# Fitting a nanobody to the sheet of a GYD domain protein

A strand tyrosine, offering both its aromatic ring and its backbone to a binder, marked this site on a GYD domain-containing protein from Streptomyces. Around it lay hydrophobic side chains, a histidine, two acidic residues and an arginine-rich helix. All structures and effects here came from computational prediction of the interface, and none was measured.

Target sequence: MYMINVRLARGLRPLDDGELRRSVRDVAGDQDGLQHVYAEVGADGADLVLFVTASTQAAAHAAARRVVTRFLKVESLRGWVIRESAGE

Starting nanobody: QVQLQESGGGLVQPGGSLRLSCAASGFDFRYYETNWVRQAPEKGLEWVSAIDPIGGTSYYKDSVKGRFTVSRDNAKNTLYLQMNSLKPEDAAQYYCAKFKIKNRDPDQYRGQGTQVTVSS

This is the structural model for those sequences.
């Protein structure tokens, strides 16, 4: 099992930790290997930690980003985007 | 200052039961998600169960659903894991955990753990 951090930039809709965790979990399918989601929401966005069962860290990272990308298409989350890296 | 202390592990036969406890201090236990995680020898850390703040919703890894029950006693600052119908694959060092982000990396507070051994 791998812990993958995915960082989000804040969008238009306010979210709390619990709502974020539930919404990410709800969009995952069995094939994603998602075991759990931890979230910390701050002023600028959020940090997600996805707990993923996969054969490699690269596969876990791909699965985590796939789940979060699917989550960001939910209407209630408009404007939230993945931060690709700090200080690009 | 955050301290977590696990207890209640032991040796059981397949199909047996154990109840794990975790004493928490150094934070307001009521307002934080708390988790059970486990580690078998030569394996990475595996998430087992979580319970929401104030005793809301409980969550379980698929392979333990129906066999394990997580609970909390906020008055005693204690997290519990009732483990029934134990299988050899459940043998591990069990930890209670409070997750956090440190310097943009996943991190956690956890105790020393308690050993669960399942042998036929």
């Amino acid at each position: 099992m791998y812990m993958i951090n995915v960082r989000l930039a804040r969008g238009l809709r306010p979210l709390d930790d619990g709502e974020l965790r539930r919404s990410v979990r709800d969009v995952a399918g069995d094939q994603d290997g998602l075991q759990h989601v931890y979230a910390e929401v701050g002023a600028d966005g959020a940090d997600l930690v996805l707990f993923v069962t996969a054969s490699t860290q690269a596969a876990a990272h791909a699965a985590a980003r796939r789940v979060v990308t699917r989550f960001l298409k939910v209407e209630s989350l408009r404007g939230w985007v993945i931060r690709e890296s700090a200080g690009e | 200052q955050v301290q977590l202390q696990e207890s209640g592990g032991g040796l059981v036969q397949p199909g047996g039961s154990l109840r794990l406890s975790c004493a928490a201090s150094g934070f307001d236990f009521r307002y934080y998600e708390t988790n059970w995680v486990r580690q078998a020898p030569e394996k990475g850390l595996e998430w087992v169960s979580a319970i929401d703040p104030i005793g809301g919703t409980s969550y379980y890894k698929d392979s333990v659903k129906g066999r394990f029950t997580v609970s909390r006693d906020n008055a005693k600052n204690t997290l519990y894991l009732q483990m029934n119908s134990l299988k050899p694959e459940d043998a591990a060092q069990y930890y209670c955990a409070k997750f956090k982000i440190k310097n943009r990396d996943p991190d956690q507070y956890r105790g020393q753990g308690t050993q669960v051994t399942v042998s036929s």

Numbering is sequential along each chain, with no antibody scheme. At the start, the nanobody's CDR3 made backbone hydrogen bonds to that tyrosine, Y38, and to target E40 and N5. Binder E33 and D52 formed salt bridges with target R21, while framework W47 covered target M1, Q35, H36 and F51. Each variant was compared with the baseline, the best design up to that point.

## CDR3 along the strands

The first variant was I101F+R104H. Binder I101 had rested against target E40 and D47, and binder R104 against the like-charged target R7. The pair was expected to enhance affinity and became the baseline. F101 additionally reached target Y38, L48 and V49, H104 hydrogen-bonded to target D47, and both backbone bonds survived. Broader packing and less repulsion may both have contributed.

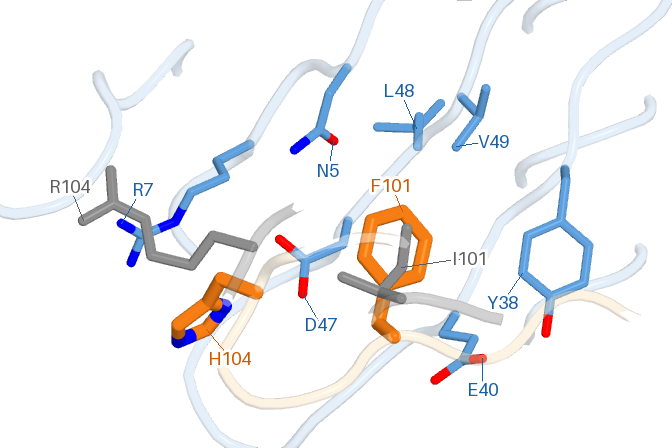
I101F+R104H beside target R7, Y38, E40, D47 and V49, with old side chains gray, new ones orange and target residues blue. In every panel, a dashed line is a polar contact in that particular model; a bond that most other predictions lack is treated as absent in the text.

F101A removed the ring that lay across target Y38, E40 and D47 through V49. A large reduction in affinity was expected, and the binder could no longer be placed reliably. A methyl group probably left too much of this surface uncovered.

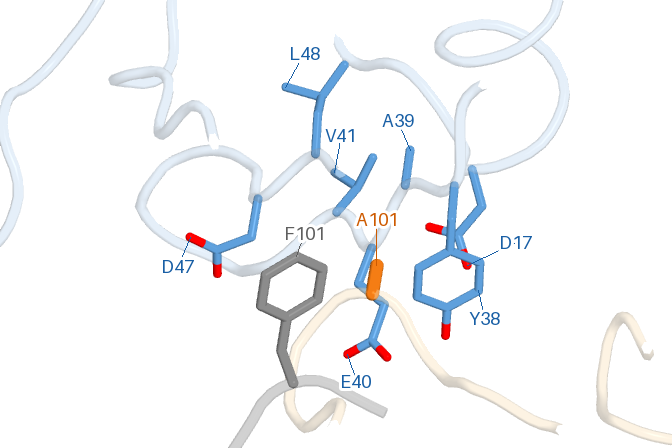
F101A laid onto the baseline pose, near target Y38, E40, D47 and L48.

## CDR2 by the helix

G55T added a side chain where the binder had made no consistent contact. It was expected to enhance affinity greatly and was carried forward. T55 only grazed target R22, but elsewhere binder N35 and D62 gained hydrogen bonds to target H36 and Q35, respectively, while binder A50 and Y59 left H36. So light a touch hardly explained the gain; threonine may have restricted the loop and adjusted how the nanobody sat.

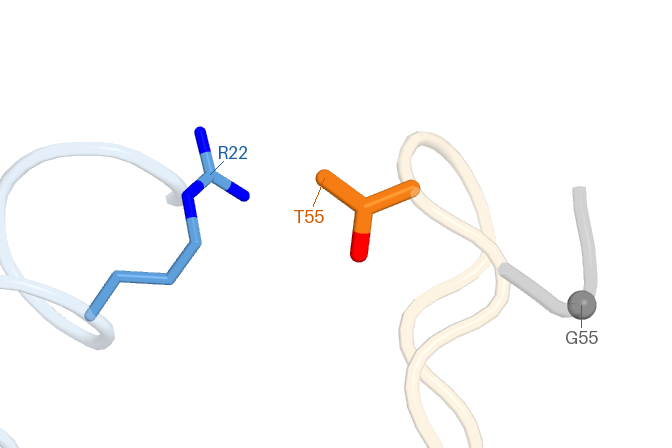
G55T near target R22, with the old binder laid onto the new pose.

## The sheet face and its borders

In F99I+K100I, binder F99 had lain against target Y38 and F51, with a backbone bond to Y38, while K100 had brushed target Y38 and E40. This variant was expected to reduce affinity. I99 kept both neighbors but lost the bond, and I100 made no lasting contact. Two adjacent beta-branched residues may have altered the backbone fit, though neither could be blamed alone.

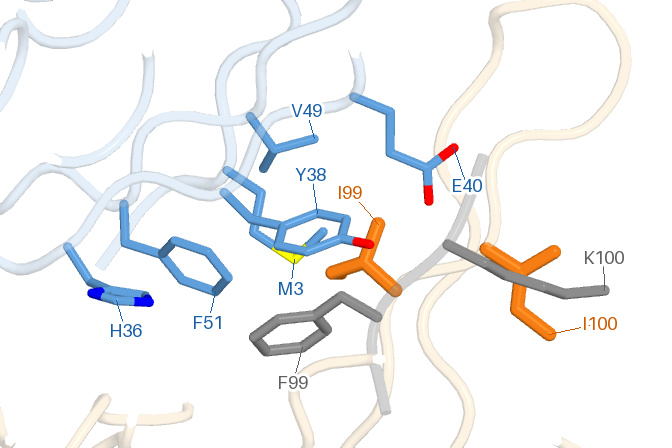
F99I+K100I with target Y38, E40 and F51.

E33L+F101L replaced the CDR1 glutamate, which paired with target R21 and hydrogen-bonded to target H36, along with the ring covering target Y38 through E40 and D47 through V49. Expected affinity fell sharply, and no dependable binding arrangement emerged. Leucine could supply neither the carboxylate nor the flat ring, and either loss might have mattered.

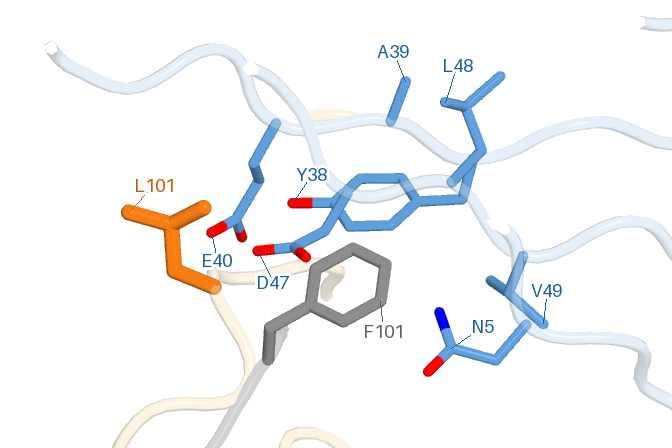
F101L laid onto the baseline pose, among target Y38, E40, D47 and V49.

Y59R+F101Y changed the CDR2 tyrosine resting on target R25 and added a hydroxyl to the ring between target Y38 and V49. The combination was expected to reduce affinity greatly, leaving the binder's placement uncertain. Arginine may have been repelled by the positive helix, or the hydroxyl may have been hard to bury.

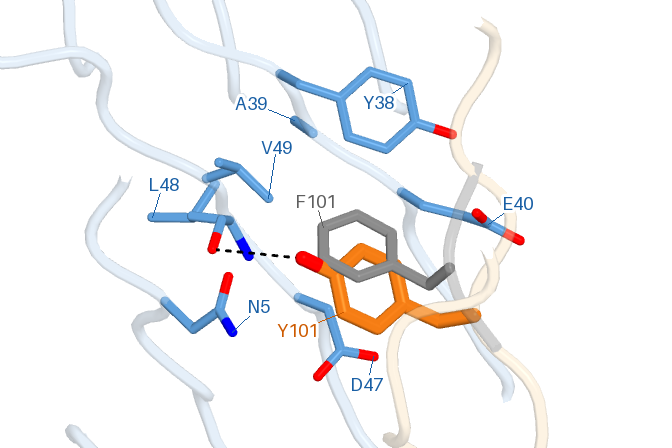
F101Y with target N5, Y38, E40, D47 and V49.

P106F put a ring in place of the CDR3 proline that sat on target N5 and V49. The expected effect was reduced affinity. F106 added target M3, but binder F99 lost its backbone bond to target Y38, F101 left target L48, and N35 lost its bond to target H36. Despite some gains elsewhere, the extra bulk seemed to unsettle the loop in this sequence context.

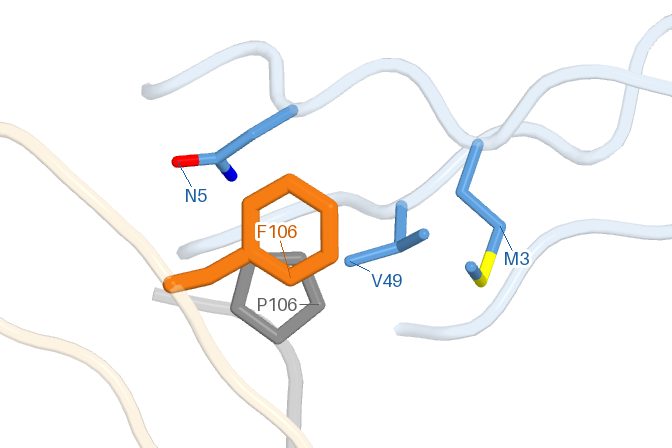
P106F with target M3, N5 and V49.

## The charged positions around the sheet

E33I+H104R removed the glutamate's links to target R21 and H36 and restored arginine where histidine had met target R7 and D47. It was expected to reduce affinity substantially, and the prediction settled on no clear pose. Lost polar bonds and renewed repulsion from R7 were both plausible causes.

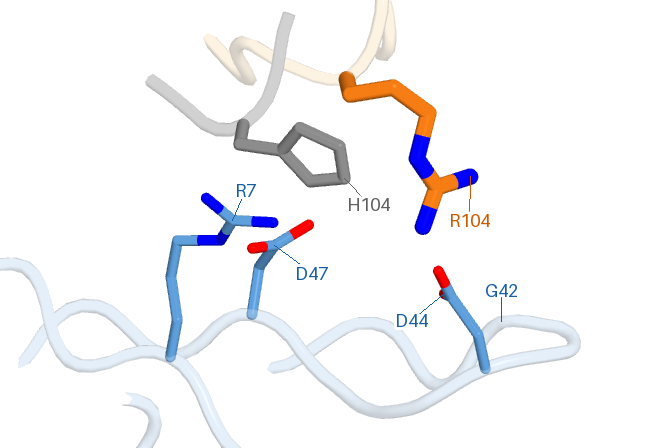
H104R laid onto the baseline pose, near target R7, D44 and D47.

F101I+H104G exchanged the ring spanning the target's Y38 and V49 strands and deleted the side chain bonded to target D47. Affinity was expected to decline. I101 touched only target Y38, E40 and D47, while G104 made backbone bonds to target N5 and R7. Those bonds may have partly offset the lost packing.

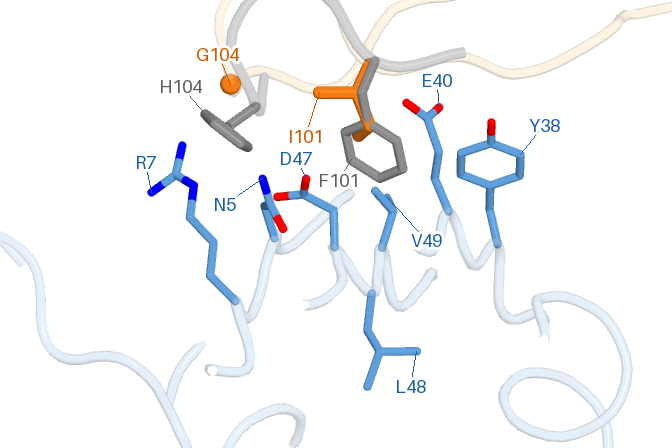
F101I+H104G with target N5, R7, Y38, E40 and D47.

H104K+D105S altered the histidine beside target R7 and D47, plus an aspartate that had skimmed target N5. This pair was expected to reduce affinity steeply. K104 made only glancing contact with target N5 and E88, S105 stayed marginal, and binder F99 lost its bond to target Y38. Lysine did not pair with D47, perhaps because the nearby R7 discouraged another positive charge.

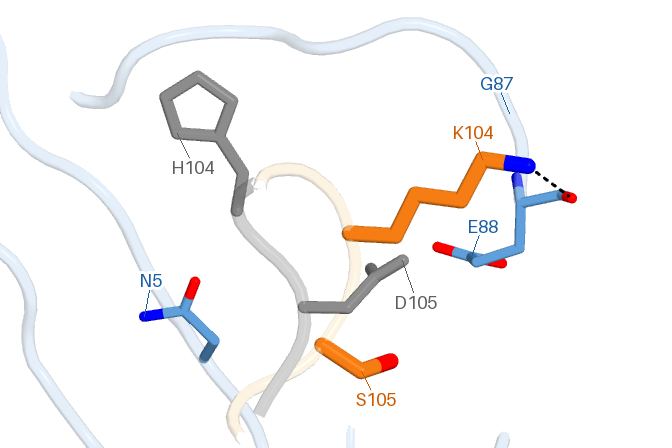
H104K+D105S near target N5 and E88, with the old binder laid onto the new pose.

E33D+T55S shortened the acid that engaged target R21 and H36 and trimmed the threonine grazing target R22. The expected loss of affinity was large. D33 kept the H36 bond and touched target Y38 but lost the salt bridge, S55 had no stable partner, and binder D62 lost its bonds to target Q35. Shorter reach at 33, a looser loop at 55, or both could have been responsible.

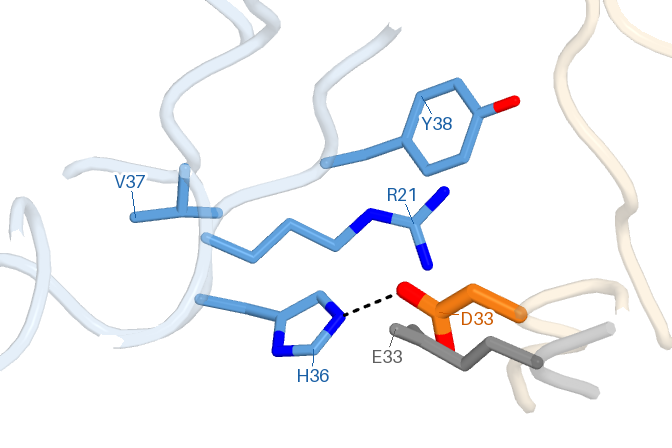
E33D with target R21, H36 and Y38.

## CDR3 over the central strands

F99M substituted a flexible chain for the ring against target Y38 and F51. On its own, it was expected to reduce affinity greatly. M99 kept those neighbors and added target M3 and V49, yet lacked the backbone bond to Y38. As isoleucine had also lost that bond, phenylalanine's shape probably helped hold the backbone in register.

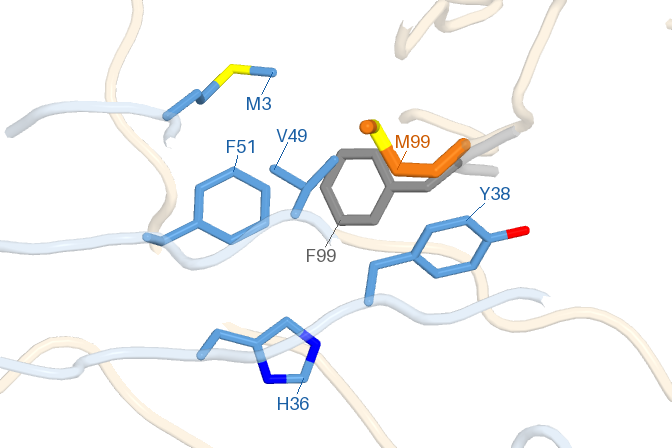
F99M with target M3, Y38, V49 and F51.

F99H+F101W changed both rings flanking target Y38, one of which also met target F51 and the other target V49. Much weaker affinity was expected, with no trustworthy pose to inspect. Aromatic character alone seemed insufficient: histidine may have been too polar, or tryptophan too large.

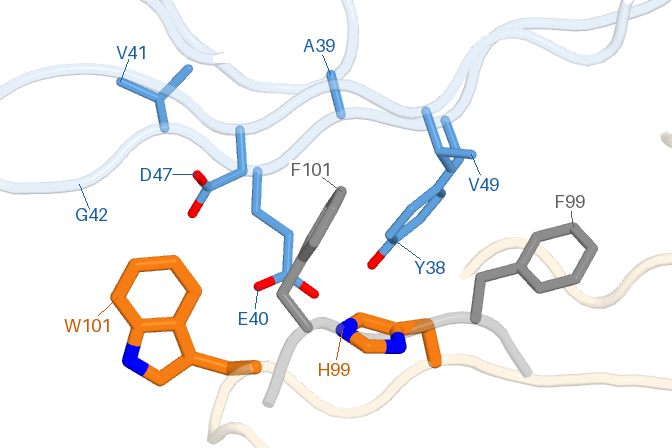
F99H+F101W laid onto the baseline pose, near target Y38, E40, D47 and V49.

H104P placed proline where histidine had leaned on target R7 and bonded to target D47. The replacement was expected to reduce affinity severely. The binder shifted, P104 scarcely reached target N5, and framework contacts with target M1 and Q35 were lost. Proline cannot donate a hydrogen bond, and its constrained backbone probably redirected the loop.

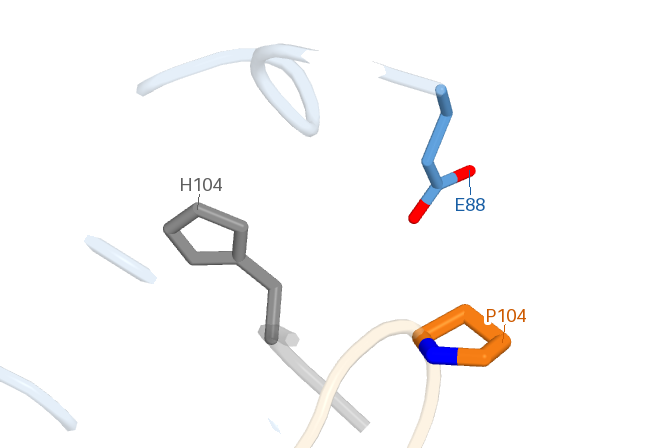
H104P with target E88, the old binder laid onto the new pose.

K100S+P106F changed the lysine lightly touching target Y38 and E40 and the proline on target N5 and V49. Together they were expected to enhance affinity, and both entered the baseline. S100 remained peripheral, while F106 lay on target M3, V49 and F51. Binder N35 lost its bond to target H36, but F99 kept its bond to target Y38. Since P106F alone had fared worse, serine made the difference alongside F106, possibly by letting the loop accommodate the ring. K100S was never tried alone.

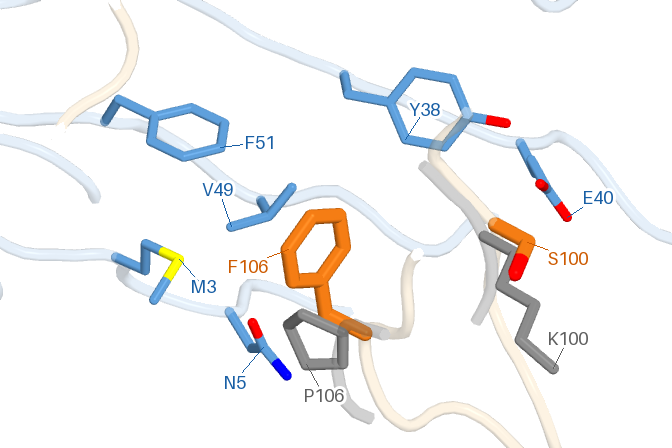
K100S+P106F with target M3, Y38, E40, V49 and F51.

## The CDR2 periphery

T57I replaced a binder threonine that had no persistent target contact. It was expected to reduce affinity, so threonine stayed. I57 was equally detached, and the contacts offered no explanation.

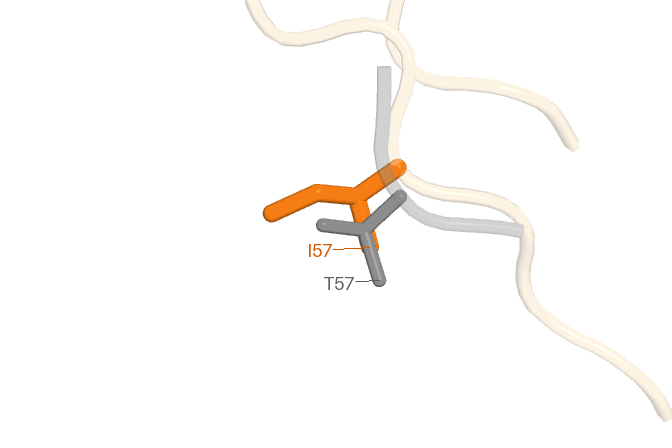
T57I, with no target residue close enough to be drawn.

## The whole interface

The best design carried G55T+K100S+I101F+R104H+P106F. Its interface was confidently predicted, and its expected affinity was far above that of the start.

Final nanobody: QVQLQESGGGLVQPGGSLRLSCAASGFDFRYYETNWVRQAPEKGLEWVSAIDPITGTSYYKDSVKGRFTVSRDNAKNTLYLQMNSLKPEDAAQYYCAKFSFKNHDFDQYRGQGTQVTVSS

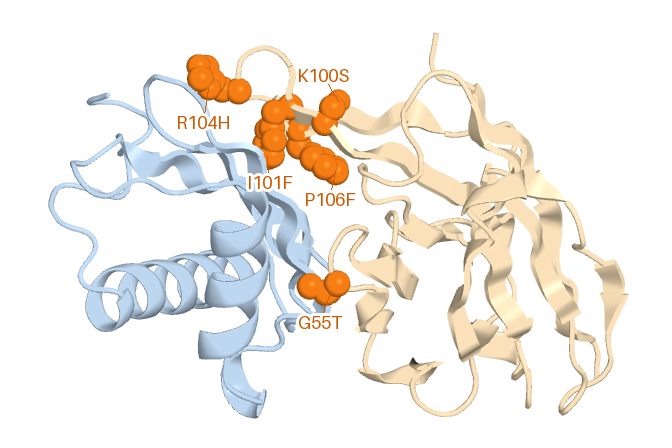
The final complex, with the target pale blue, the binder pale orange and side chains that differ from the start as orange spheres.

The predictions favored a CDR3 that combined backbone bonds to target Y38 and E40 with phenylalanines at binder positions 99 and 101. A third phenylalanine at 106 covered target M3, V49 and F51, but helped only in the company of S100. At 104 they favored histidine, which could bond to target D47 without necessarily bringing a positive charge next to target R7.

Outside CDR3, they favored threonines at 55 and 57 and retained glutamate at 33, although E33 was only ever replaced alongside another residue. In the final model it kept its bond to target H36 without the R21 salt bridge, while binder D52 paired with target R22 and Y59 lay on target R25. Framework E46, W47, K61 and D62 together covered target M1, Q35, H36 and F51. The predictions disfavored variants that resized the rings at 99 and 101 or made them more polar, placed positive side chains beside the target's arginines, or put proline at 104.